Researcher: The target is subunit C of NADH-quinone oxidoreductase from Bacillaceae, possibly just one domain of it, and the binder is a nanobody.

Target: MQFEYLTELHGTDFQTHMEVFLYLQSISRKRSLILKTKTDRDQPIVASVTSIWEGAMWPECEAYDLLGIRFEGHPNLHRIFLGEDWKGYPLRKDYKDENPLK

Starting nanobody: QVQLQESGGGLVQPGGSLRLSCAASGRIDDIVYASWFRQAPGKEREFVAVAILKTGRPFYADSVQGRFTVSRDDAKNTVYLQMNSLKPEDTAVYYCAIRFELSEYHERMYWGQGTQVTVSS

Backbone model:
């Protein structure tokens, strides 16, 4: 693989679907690449890339936590920001906060 | 492009306090969340605190709950981490990381270069 480094991974809710963006860098060739993959918004599932780039460990958890995107093959997918009892995924376009501020 | 500038680190005695700042400059869209991470020597980077716009309240790692407070000054595009009751275990390089609203730039997470916090006698 010519792209040795994953510099960022994040998800986006486009309302009609979701996408996961991968920002890749090849230092040896001084090139950058953005890959994206689409997934269904209601049951968003994509393959984990942690087996290729260990740097995906945290960003995949971030996308899971805030968007609800599941990453098949991730060794420890969990909510890194929100408590497990938090209702909803705050980065979704239709998010309504049913956990009112106290 | 967005640049993040951390400041406020330093040497402090156990039980002391520090206030870290993370000032954002450049082209600023709405902040989706602002967070702090830390990395001690020989350890993996770990989550410390996050302020997420749509939840209306911050979240903290268990190890800092009740001692640290994250806040924002939107007029200055600055995020703060107030660290009280500091312990030697809090010694680390602290990084801010901010995610902006997604747009044509594929709104990325931006990271600061880090500020050293050392808690020692």
């Amino acid at each position: 693989m010519q792209f040795e480094y994953l510099t960022e991974l994040h998800g986006t809710d486009f309302q009609t679907h979701m996408e996961v963006f991968l920002y890749l860098q090849s230092i040896s060739r001084k090139r950058s690449l953005i890959l994206k993959t689409k997934t269904d918004r209601d049951q968003p599932i994509v393959a984990s890339v942690t087996s290729i780039w260990e740097g995906a460990m945290w960003p995949e958890c971030e996308a899971y936590d805030l968007l609800g995107i599941r990453f098949e093959g991730h060794p420890n997918l969990h909510r890194i920001f929100l408590g497990e009892d938090w209702k909803g995924y705050p980065l979704r376009k239709d998010y309504k906060d049913e956990n009112p501020l106290k | 492009q967005v640049q993040l500038q951390e400041s406020g680190g330093g040497l402090v005695q156990p039980g002391g306090s520090l206030r870290l700042s993370c000032a954002a400059s450049g082209r600023i869209d709405d902040i989706v969340y602002a967070s702090w991470f830390r990395q001690a020597p020989g350890k993996e980077r770990e989550f410390v605190a996050v302020a997420i716009l749509k939840t209306g309240r911050p979240f903290y790692a268990d190890s800092v709950q009740g001692r640290f407070t994250v806040s924002r000054d939107d007029a200055k595009n600055t995020v703060y981490l107030q660290m009280n009751s500091l312990k030697p275990e809090d010694t680390a390089v602290y990084y801010c990381a901010i995610r902006f609203e997604l747009s044509e730039y594929h709104e990325r997470m931006y990271w600061g270069q880090g500020t050293q916090v050392t808690v020692s006698s």

What is the site like?

Modeller: Target strands carry Glu8, His10, Thr12, Phe21 and Tyr23, helices supply Trp58 and Glu62, and loops add hydrophobic residues such as Phe81, Leu82 and Trp86. Numbering runs sequentially along each chain, not by an antibody scheme. Every structure and outcome here is computed, and none is measured.

Researcher: In which direction does Y33L + L102Y shift affinity?

Modeller: Downward; affinity likely drops. In CDR1, binder Tyr33 hydrogen-bonds to target Glu62 and rests against it, Leu66 and Phe81. Leucine, with neither ring nor hydroxyl, keeps only Leu66. Position 102 in CDR3 makes no lasting contact either way, so losing Tyr33 is the likelier cause.

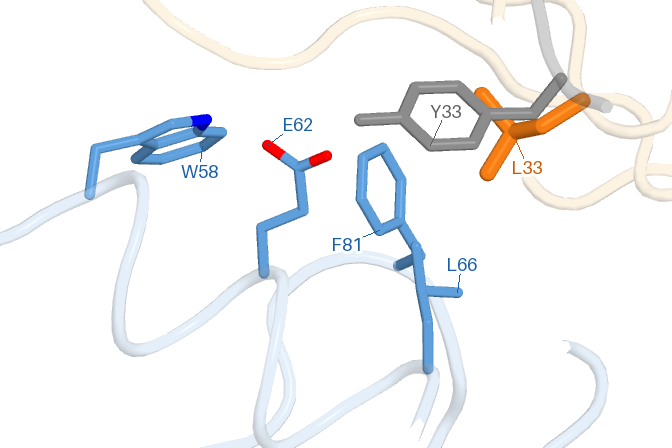
Y33L beside target Trp58, Glu62, Leu66 and Phe81, with the old side chain gray, the new one orange and target residues blue. Here and below, any dashes link polar atoms that lie close in one sampled model; the text counts only contacts that most of the models share.

Researcher: Does V32I + Y105G make the binder stick better?

Modeller: Yes, predicted binding improves, and this mutant becomes the current lead. Binder Ile32 in CDR1 meets target Leu91, as valine does. In CDR3, Tyr105 only grazes target Tyr23, whereas glycine brushes His10, Thr12, Phe14 and Phe21. Shedding the ring may let the loop settle along the strand, though either edit could be responsible.

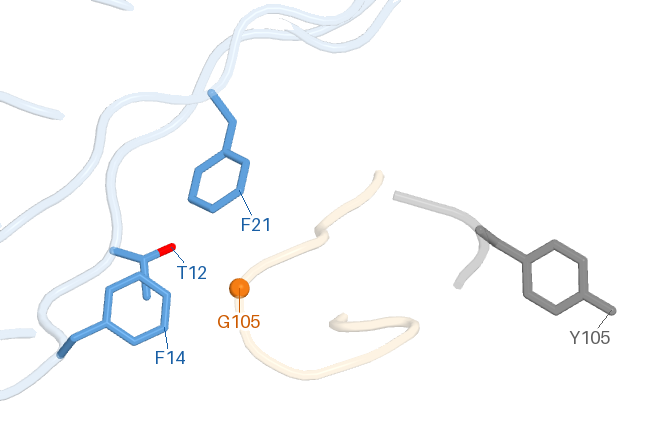
Y105G near target Thr12, Phe14 and Phe21, with the old binder laid onto the new pose.

Researcher: How does V50A + G105A compare with the current lead?

Modeller: It is predicted to fall far short. The mutant cannot be placed reliably on the target, so there are no new contacts to read. Shortening Val50 in CDR2 could weaken its contact with target Phe81, and a methyl at 105 could restrict CDR3, but the cause is unresolved.

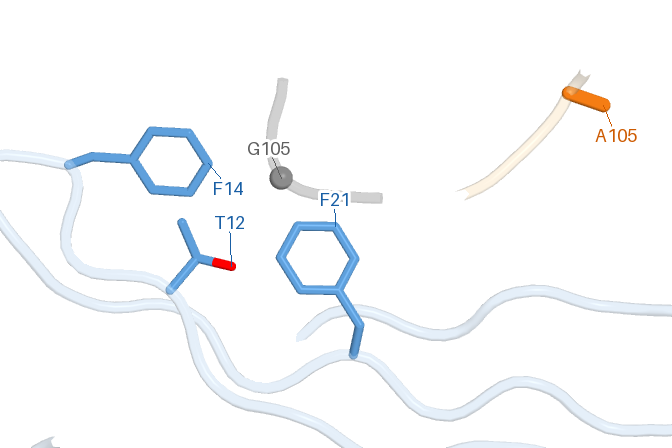
G105A near target Thr12, Phe14 and Phe21, with the mutant laid onto the earlier design's pose.

Researcher: Which way does G105Q + H106Y move affinity?

Modeller: Sharply downward, by prediction. Of glycine's light contacts, binder Gln105 retains only target Phe21. Next along CDR3, His106 lies against Phe21, but tyrosine finds no steady partner. The loop seems to be displaced, and either edit might do that.

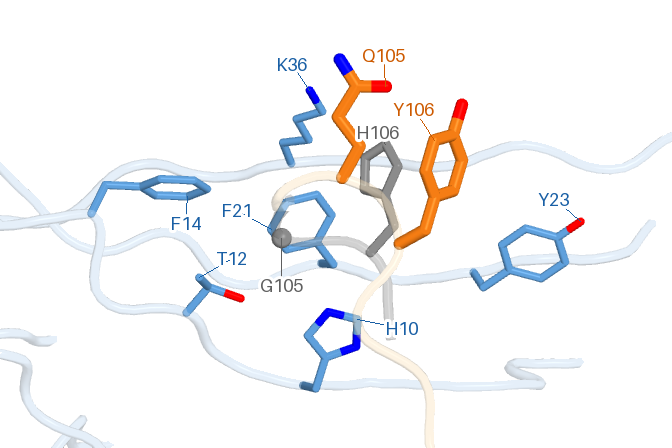
G105Q + H106Y near target His10, Thr12, Phe14, Phe21, Tyr23 and Lys36.

Researcher: Does E107L strengthen binding?

Modeller: Yes, it is predicted to, and it joins the current lead. Like glutamate, leucine at this CDR3 position lies against target His10 and hydrogen-bonds to it through the backbone, although a backbone bond to Tyr23 disappears. The contacts alone don't explain the gain; an uncharged side chain may be easier to bury here.

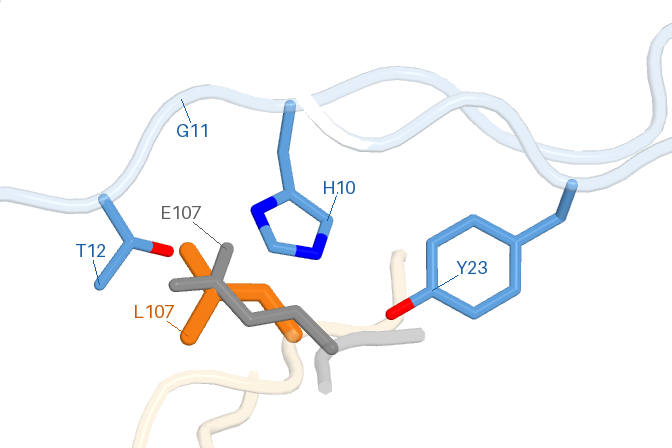
E107L beside target His10, Gly11, Thr12 and Tyr23.

Researcher: How does K54E + G105S measure up?

Modeller: It closely matches the current lead in predicted affinity and is not kept. Lys54 in CDR2 only skims the target loop from Pro90 to Tyr95, so glutamate forfeits little by losing touch. Binder Gly105 now makes a backbone hydrogen bond to target Thr12, which serine preserves while also reaching Phe14.

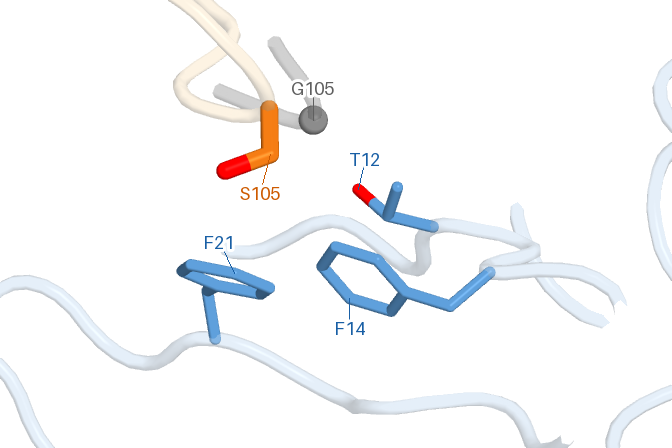
G105S beside target Thr12, Phe14 and Phe21.

Researcher: What does G105P do to affinity?

Modeller: It likely lowers it greatly. Proline meets target Phe14 but loses the Thr12 bond, plausibly because it stiffens the backbone and has no amide hydrogen. Binder Leu107 also stops resting on His10, and Arg57 in CDR2 loses its links to target Asp97 and Asn99.

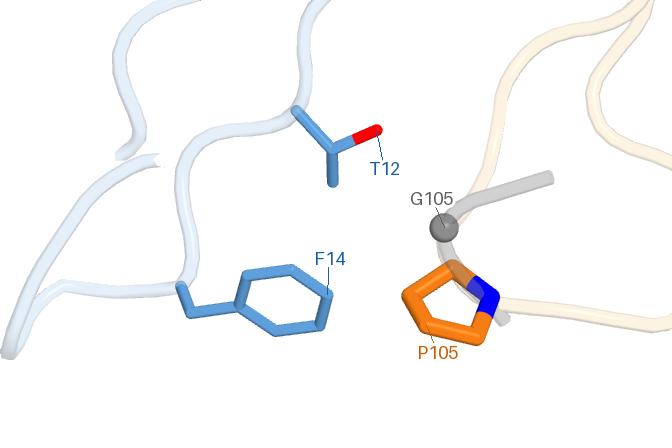
G105P beside target Thr12 and Phe14.

Researcher: Does H106Y + M109L give a tighter binder?

Modeller: Yes, modelled binding improves, and both edits enter the current lead. Binder His106 contacts target Phe21 and hydrogen-bonds to Tyr23. The longer tyrosine spans Phe21, Ile34 and Lys36, bonding to Lys36 instead. Leu109 in CDR3 keeps methionine's backbone bond to target Glu8 and its contact with Trp58, while Leu107 regains its bond to Tyr23. Tyrosine's reach is a plausible but unisolated cause, and its earlier poor showing may reflect the neighbouring Gln105.

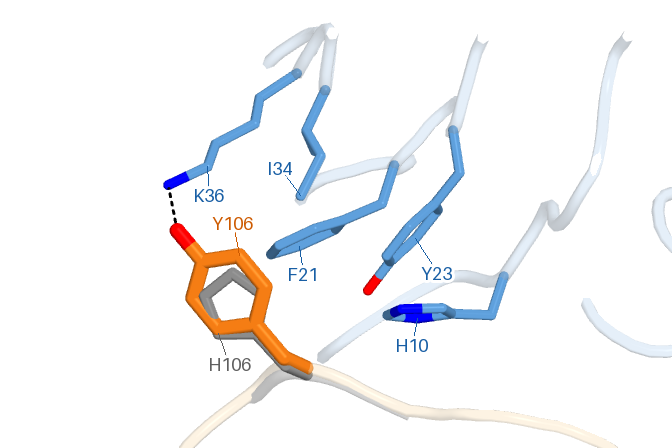
H106Y among target His10, Phe21, Tyr23, Ile34 and Lys36.

Researcher: Where does R57I + R99A stand against the current lead?

Modeller: Far below it in predicted affinity. Binder Arg57 forms a salt bridge with target Asp97, bonds to the backbone of Asn99 and Pro100, and touches Trp86 and Leu101. Isoleucine offers only nonpolar contact with Trp86 and Lys102. In CDR3, Arg99 bridges target Glu8 and Glu62, which alanine cannot do. Either loss of charge pairing could be costly.

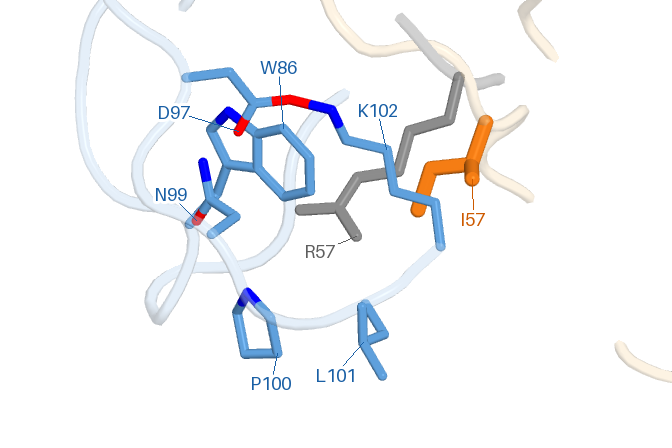
R57I near target Trp86, Asp97, Asn99, Pro100, Leu101 and Lys102.

Researcher: In which direction does A34M + L107K shift affinity?

Modeller: Neither; it is likely about unchanged, so the current lead stays. Position 34 in CDR1 engages no target residue before or after. Binder Lys107 keeps leucine's backbone bonds to target His10 and Tyr23, still lies along His10, and adds a bond to the Gly11 backbone. A positive charge seems acceptable here.

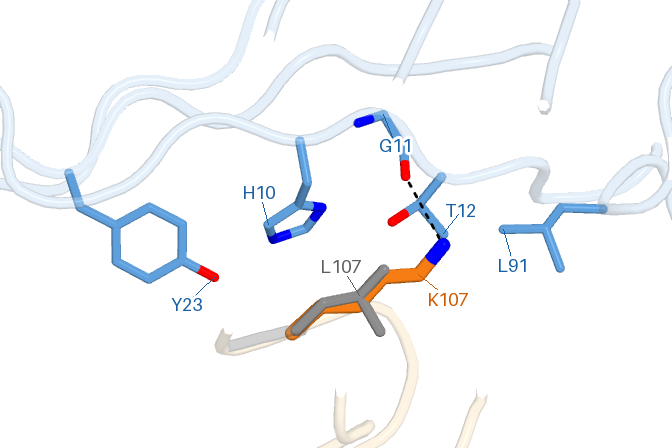
L107K near target His10, Gly11, Thr12, Tyr23 and Leu91.

Researcher: Does L109D help the binder hold on?

Modeller: No, predicted binding is much worse. Aspartate gives up leucine's contact with target Trp58 and its backbone bond to Glu8, and sets a negative charge beside that glutamate, probably causing repulsion. Binder Ser35 and framework Phe37 also lose target Phe81.

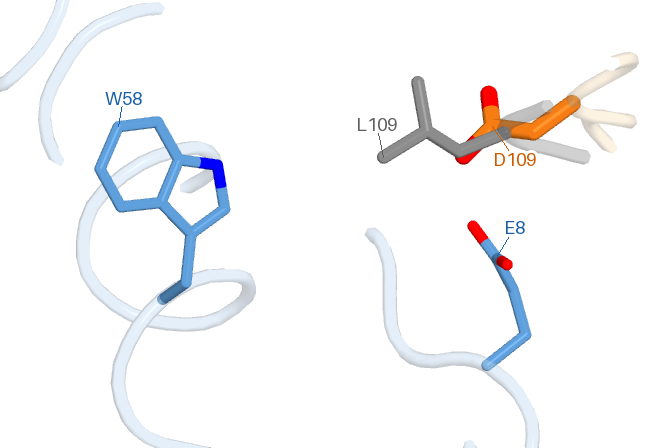
L109D beside target Glu8 and Trp58.

Researcher: How does R108F compare?

Modeller: It is predicted to fall short of the current lead. Arg108 in CDR3 only brushes target Thr7 and Glu8. Phenylalanine sits more firmly against Glu8, but binder Leu107 loses its bond to Tyr23. Arginine may help through its charge near the glutamate, or by supporting the loop's shape.

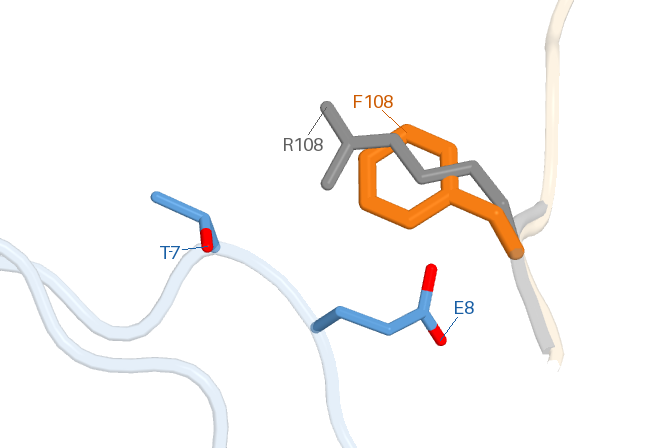
R108F beside target Thr7 and Glu8.

Researcher: Which way does F59I take affinity?

Modeller: Neither way appreciably, by prediction, and it is not adopted. At this CDR2 position, isoleucine covers target Leu82 and Trp86 as phenylalanine does. The patch appears to need hydrophobic bulk, aromatic or not.

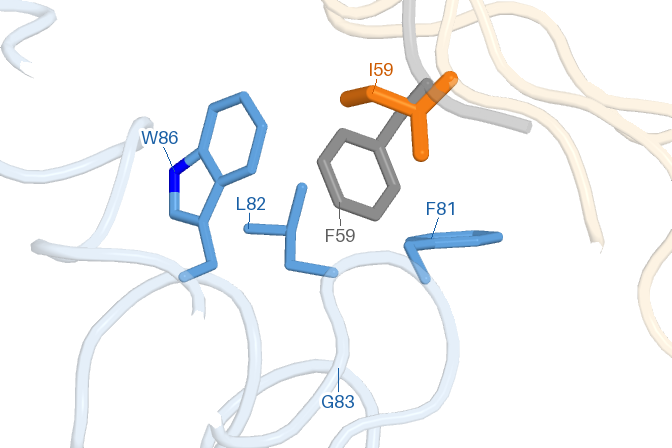
F59I near target Phe81, Leu82, Gly83 and Trp86.

Researcher: Does R108P improve binding?

Modeller: No, it is expected to weaken it. Proline just grazes target Glu8, while binder Tyr106 loses its bond to Lys36 and Leu107 its bond to Tyr23. As with phenylalanine, the charge is gone and the neighbouring loop seems disturbed.

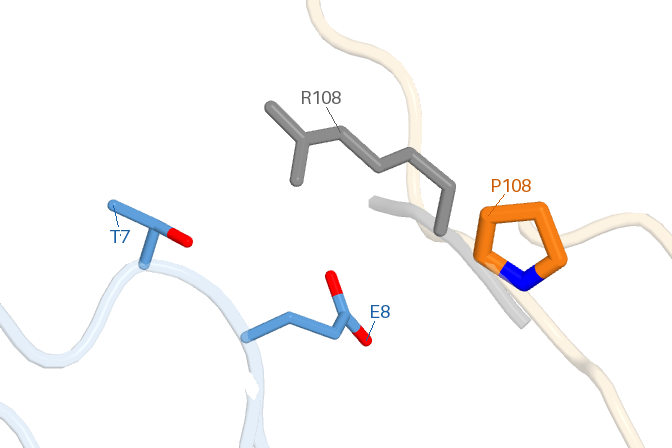
R108P beside target Thr7 and Glu8.

Researcher: How does R99P + L109I fare against the current lead?

Modeller: Far worse in predicted binding, with no trustworthy bound arrangement. Proline cannot reproduce binder Arg99's salt bridges to target Glu8 and Glu62, and isoleucine branches closer to the backbone than Leu109, which might alter the fit at Trp58. I suspect the proline, but the edits are not separated.

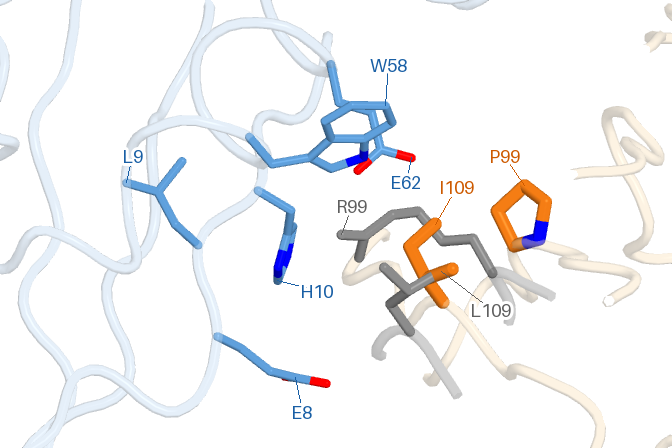
R99P + L109I near target Glu8, Leu9, His10, Trp58 and Glu62.

Researcher: What shift comes from G105T + R108D?

Modeller: A downward one; affinity likely drops. Binder Thr105 trades the backbone bond to target Thr12 for contact with Phe14, and Asp108 puts a like charge near Glu8. Between them, Tyr106 loses target Ile34 and Lys36, and Leu107 its Tyr23 bond. Both edits could contribute.

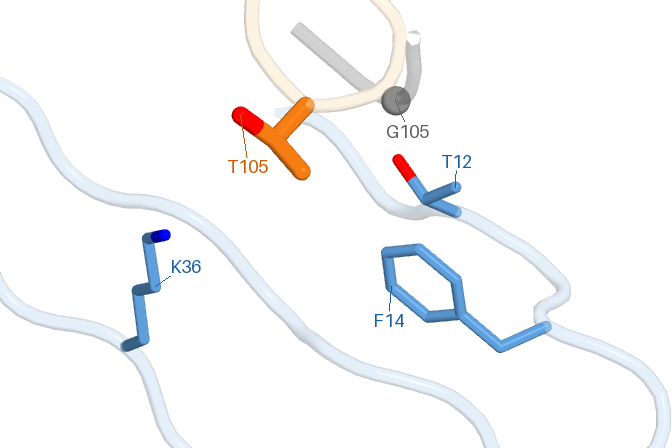
G105T near target Thr12, Phe14 and Lys36.

Researcher: Does L102I make the binder stick better?

Modeller: No, predicted binding stays roughly where it is, as does the current lead. Neither side chain at this CDR3 position makes sustained contact with the target, so a conservative swap has little to change.

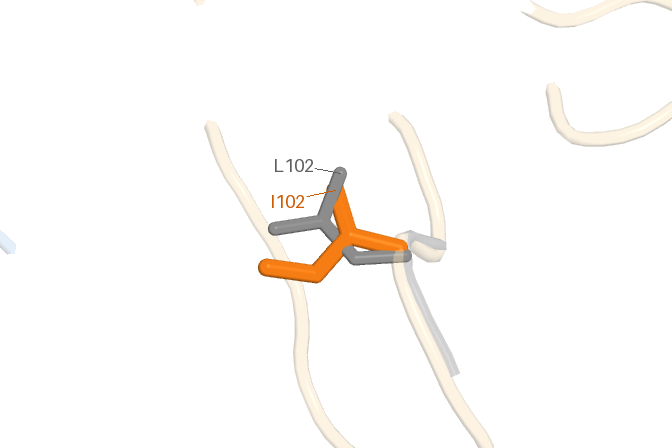
L102I, with no target residue close enough to draw.

Researcher: How does V50A + T55P compare with the current lead?

Modeller: The two are predicted to match closely, and the edits are not carried forward. Binder Ala50 still reaches target Phe81. In CDR2, Pro55 gives up threonine's contacts with Pro90 and Tyr95, while binder Ile52 picks up Leu91. Tolerance of Ala50 here points toward G105A in the earlier pairing, although the surrounding sequence differs.

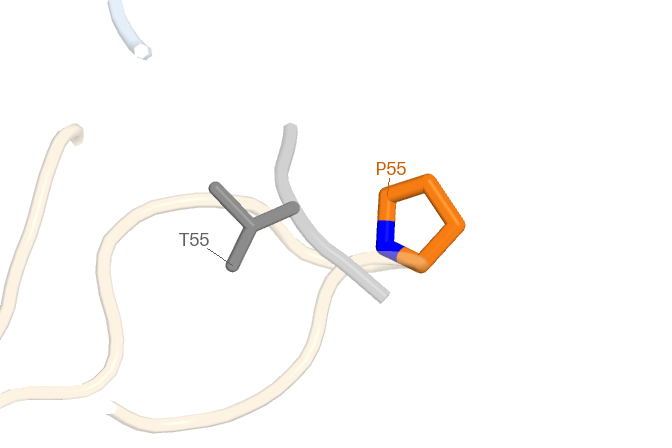
T55P, with the old binder laid onto the new pose and no target residue close enough to draw.

Researcher: In which direction does K54L + G105Y shift affinity?

Modeller: Downward, by prediction. Binder Lys54 by now bonds to the backbone of target Arg92, whereas leucine merely skims Pro90. Tyr105 lies against target Phe14 and Phe21 and moves its backbone bond from Thr12 to Tyr23. Binder Tyr106 shifts onto Tyr23, losing Phe21, Ile34 and its Lys36 bond. The tyrosines may compete for room, though K54L could also contribute.

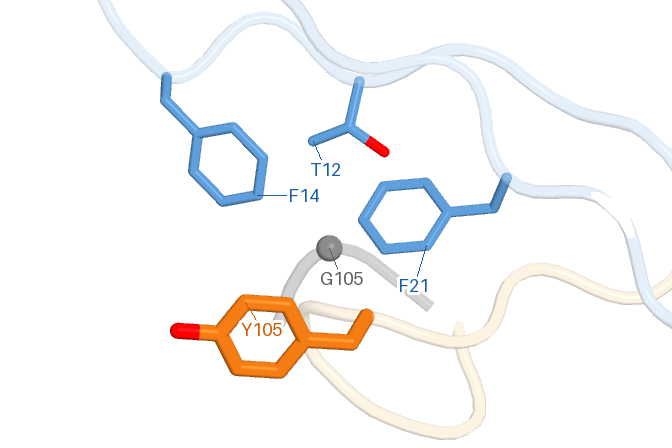
G105Y beside target Thr12, Phe14 and Phe21.

Researcher: Which design is best overall?

Modeller: The one carrying V32I + Y105G + H106Y + E107L + M109L. Its predicted binding is far better than the starting nanobody's, and its interface is modelled with confidence.

Final nanobody: QVQLQESGGGLVQPGGSLRLSCAASGRIDDIIYASWFRQAPGKEREFVAVAILKTGRPFYADSVQGRFTVSRDDAKNTVYLQMNSLKPEDTAVYYCAIRFELSEGYLRLYWGQGTQVTVSS

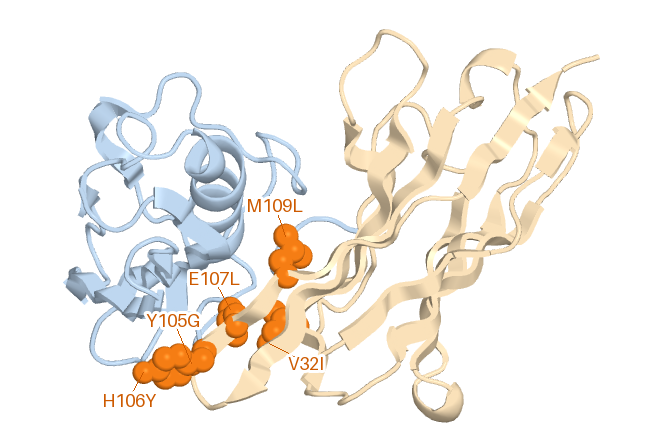
The whole final complex, with the target pale blue, the binder pale orange and side chains that differ from the start as orange spheres.

Researcher: What does this target want from a binder?

Modeller: The predictions favor a CDR3 whose backbone bonds to the target strands at Glu8, His10, Thr12 and Tyr23. That goes with glycine, or perhaps serine, at binder position 105, tyrosine at 106 reaching Phe21, Ile34 and Lys36, leucine or lysine at 107, and a hydrophobic residue such as leucine at 109 against Trp58. They also favor binder Arg99 between target Glu8 and Glu62, Arg57 beside Asp97, and Arg108 despite its light contact, although the first two are only changed alongside other edits.

Binder Tyr33 pairs a hydroxyl for Glu62 with a ring for Phe81, which framework Phe37 and Phe47 also cover, and position 59 takes either phenylalanine or isoleucine against Leu82 and Trp86. Positions 34, 50, 55 and 102 look more forgiving. The predictions disfavor acidic side chains near target Glu8, proline at binder 105 or 108, bulk at 105, and stripping out the arginines that form salt bridges.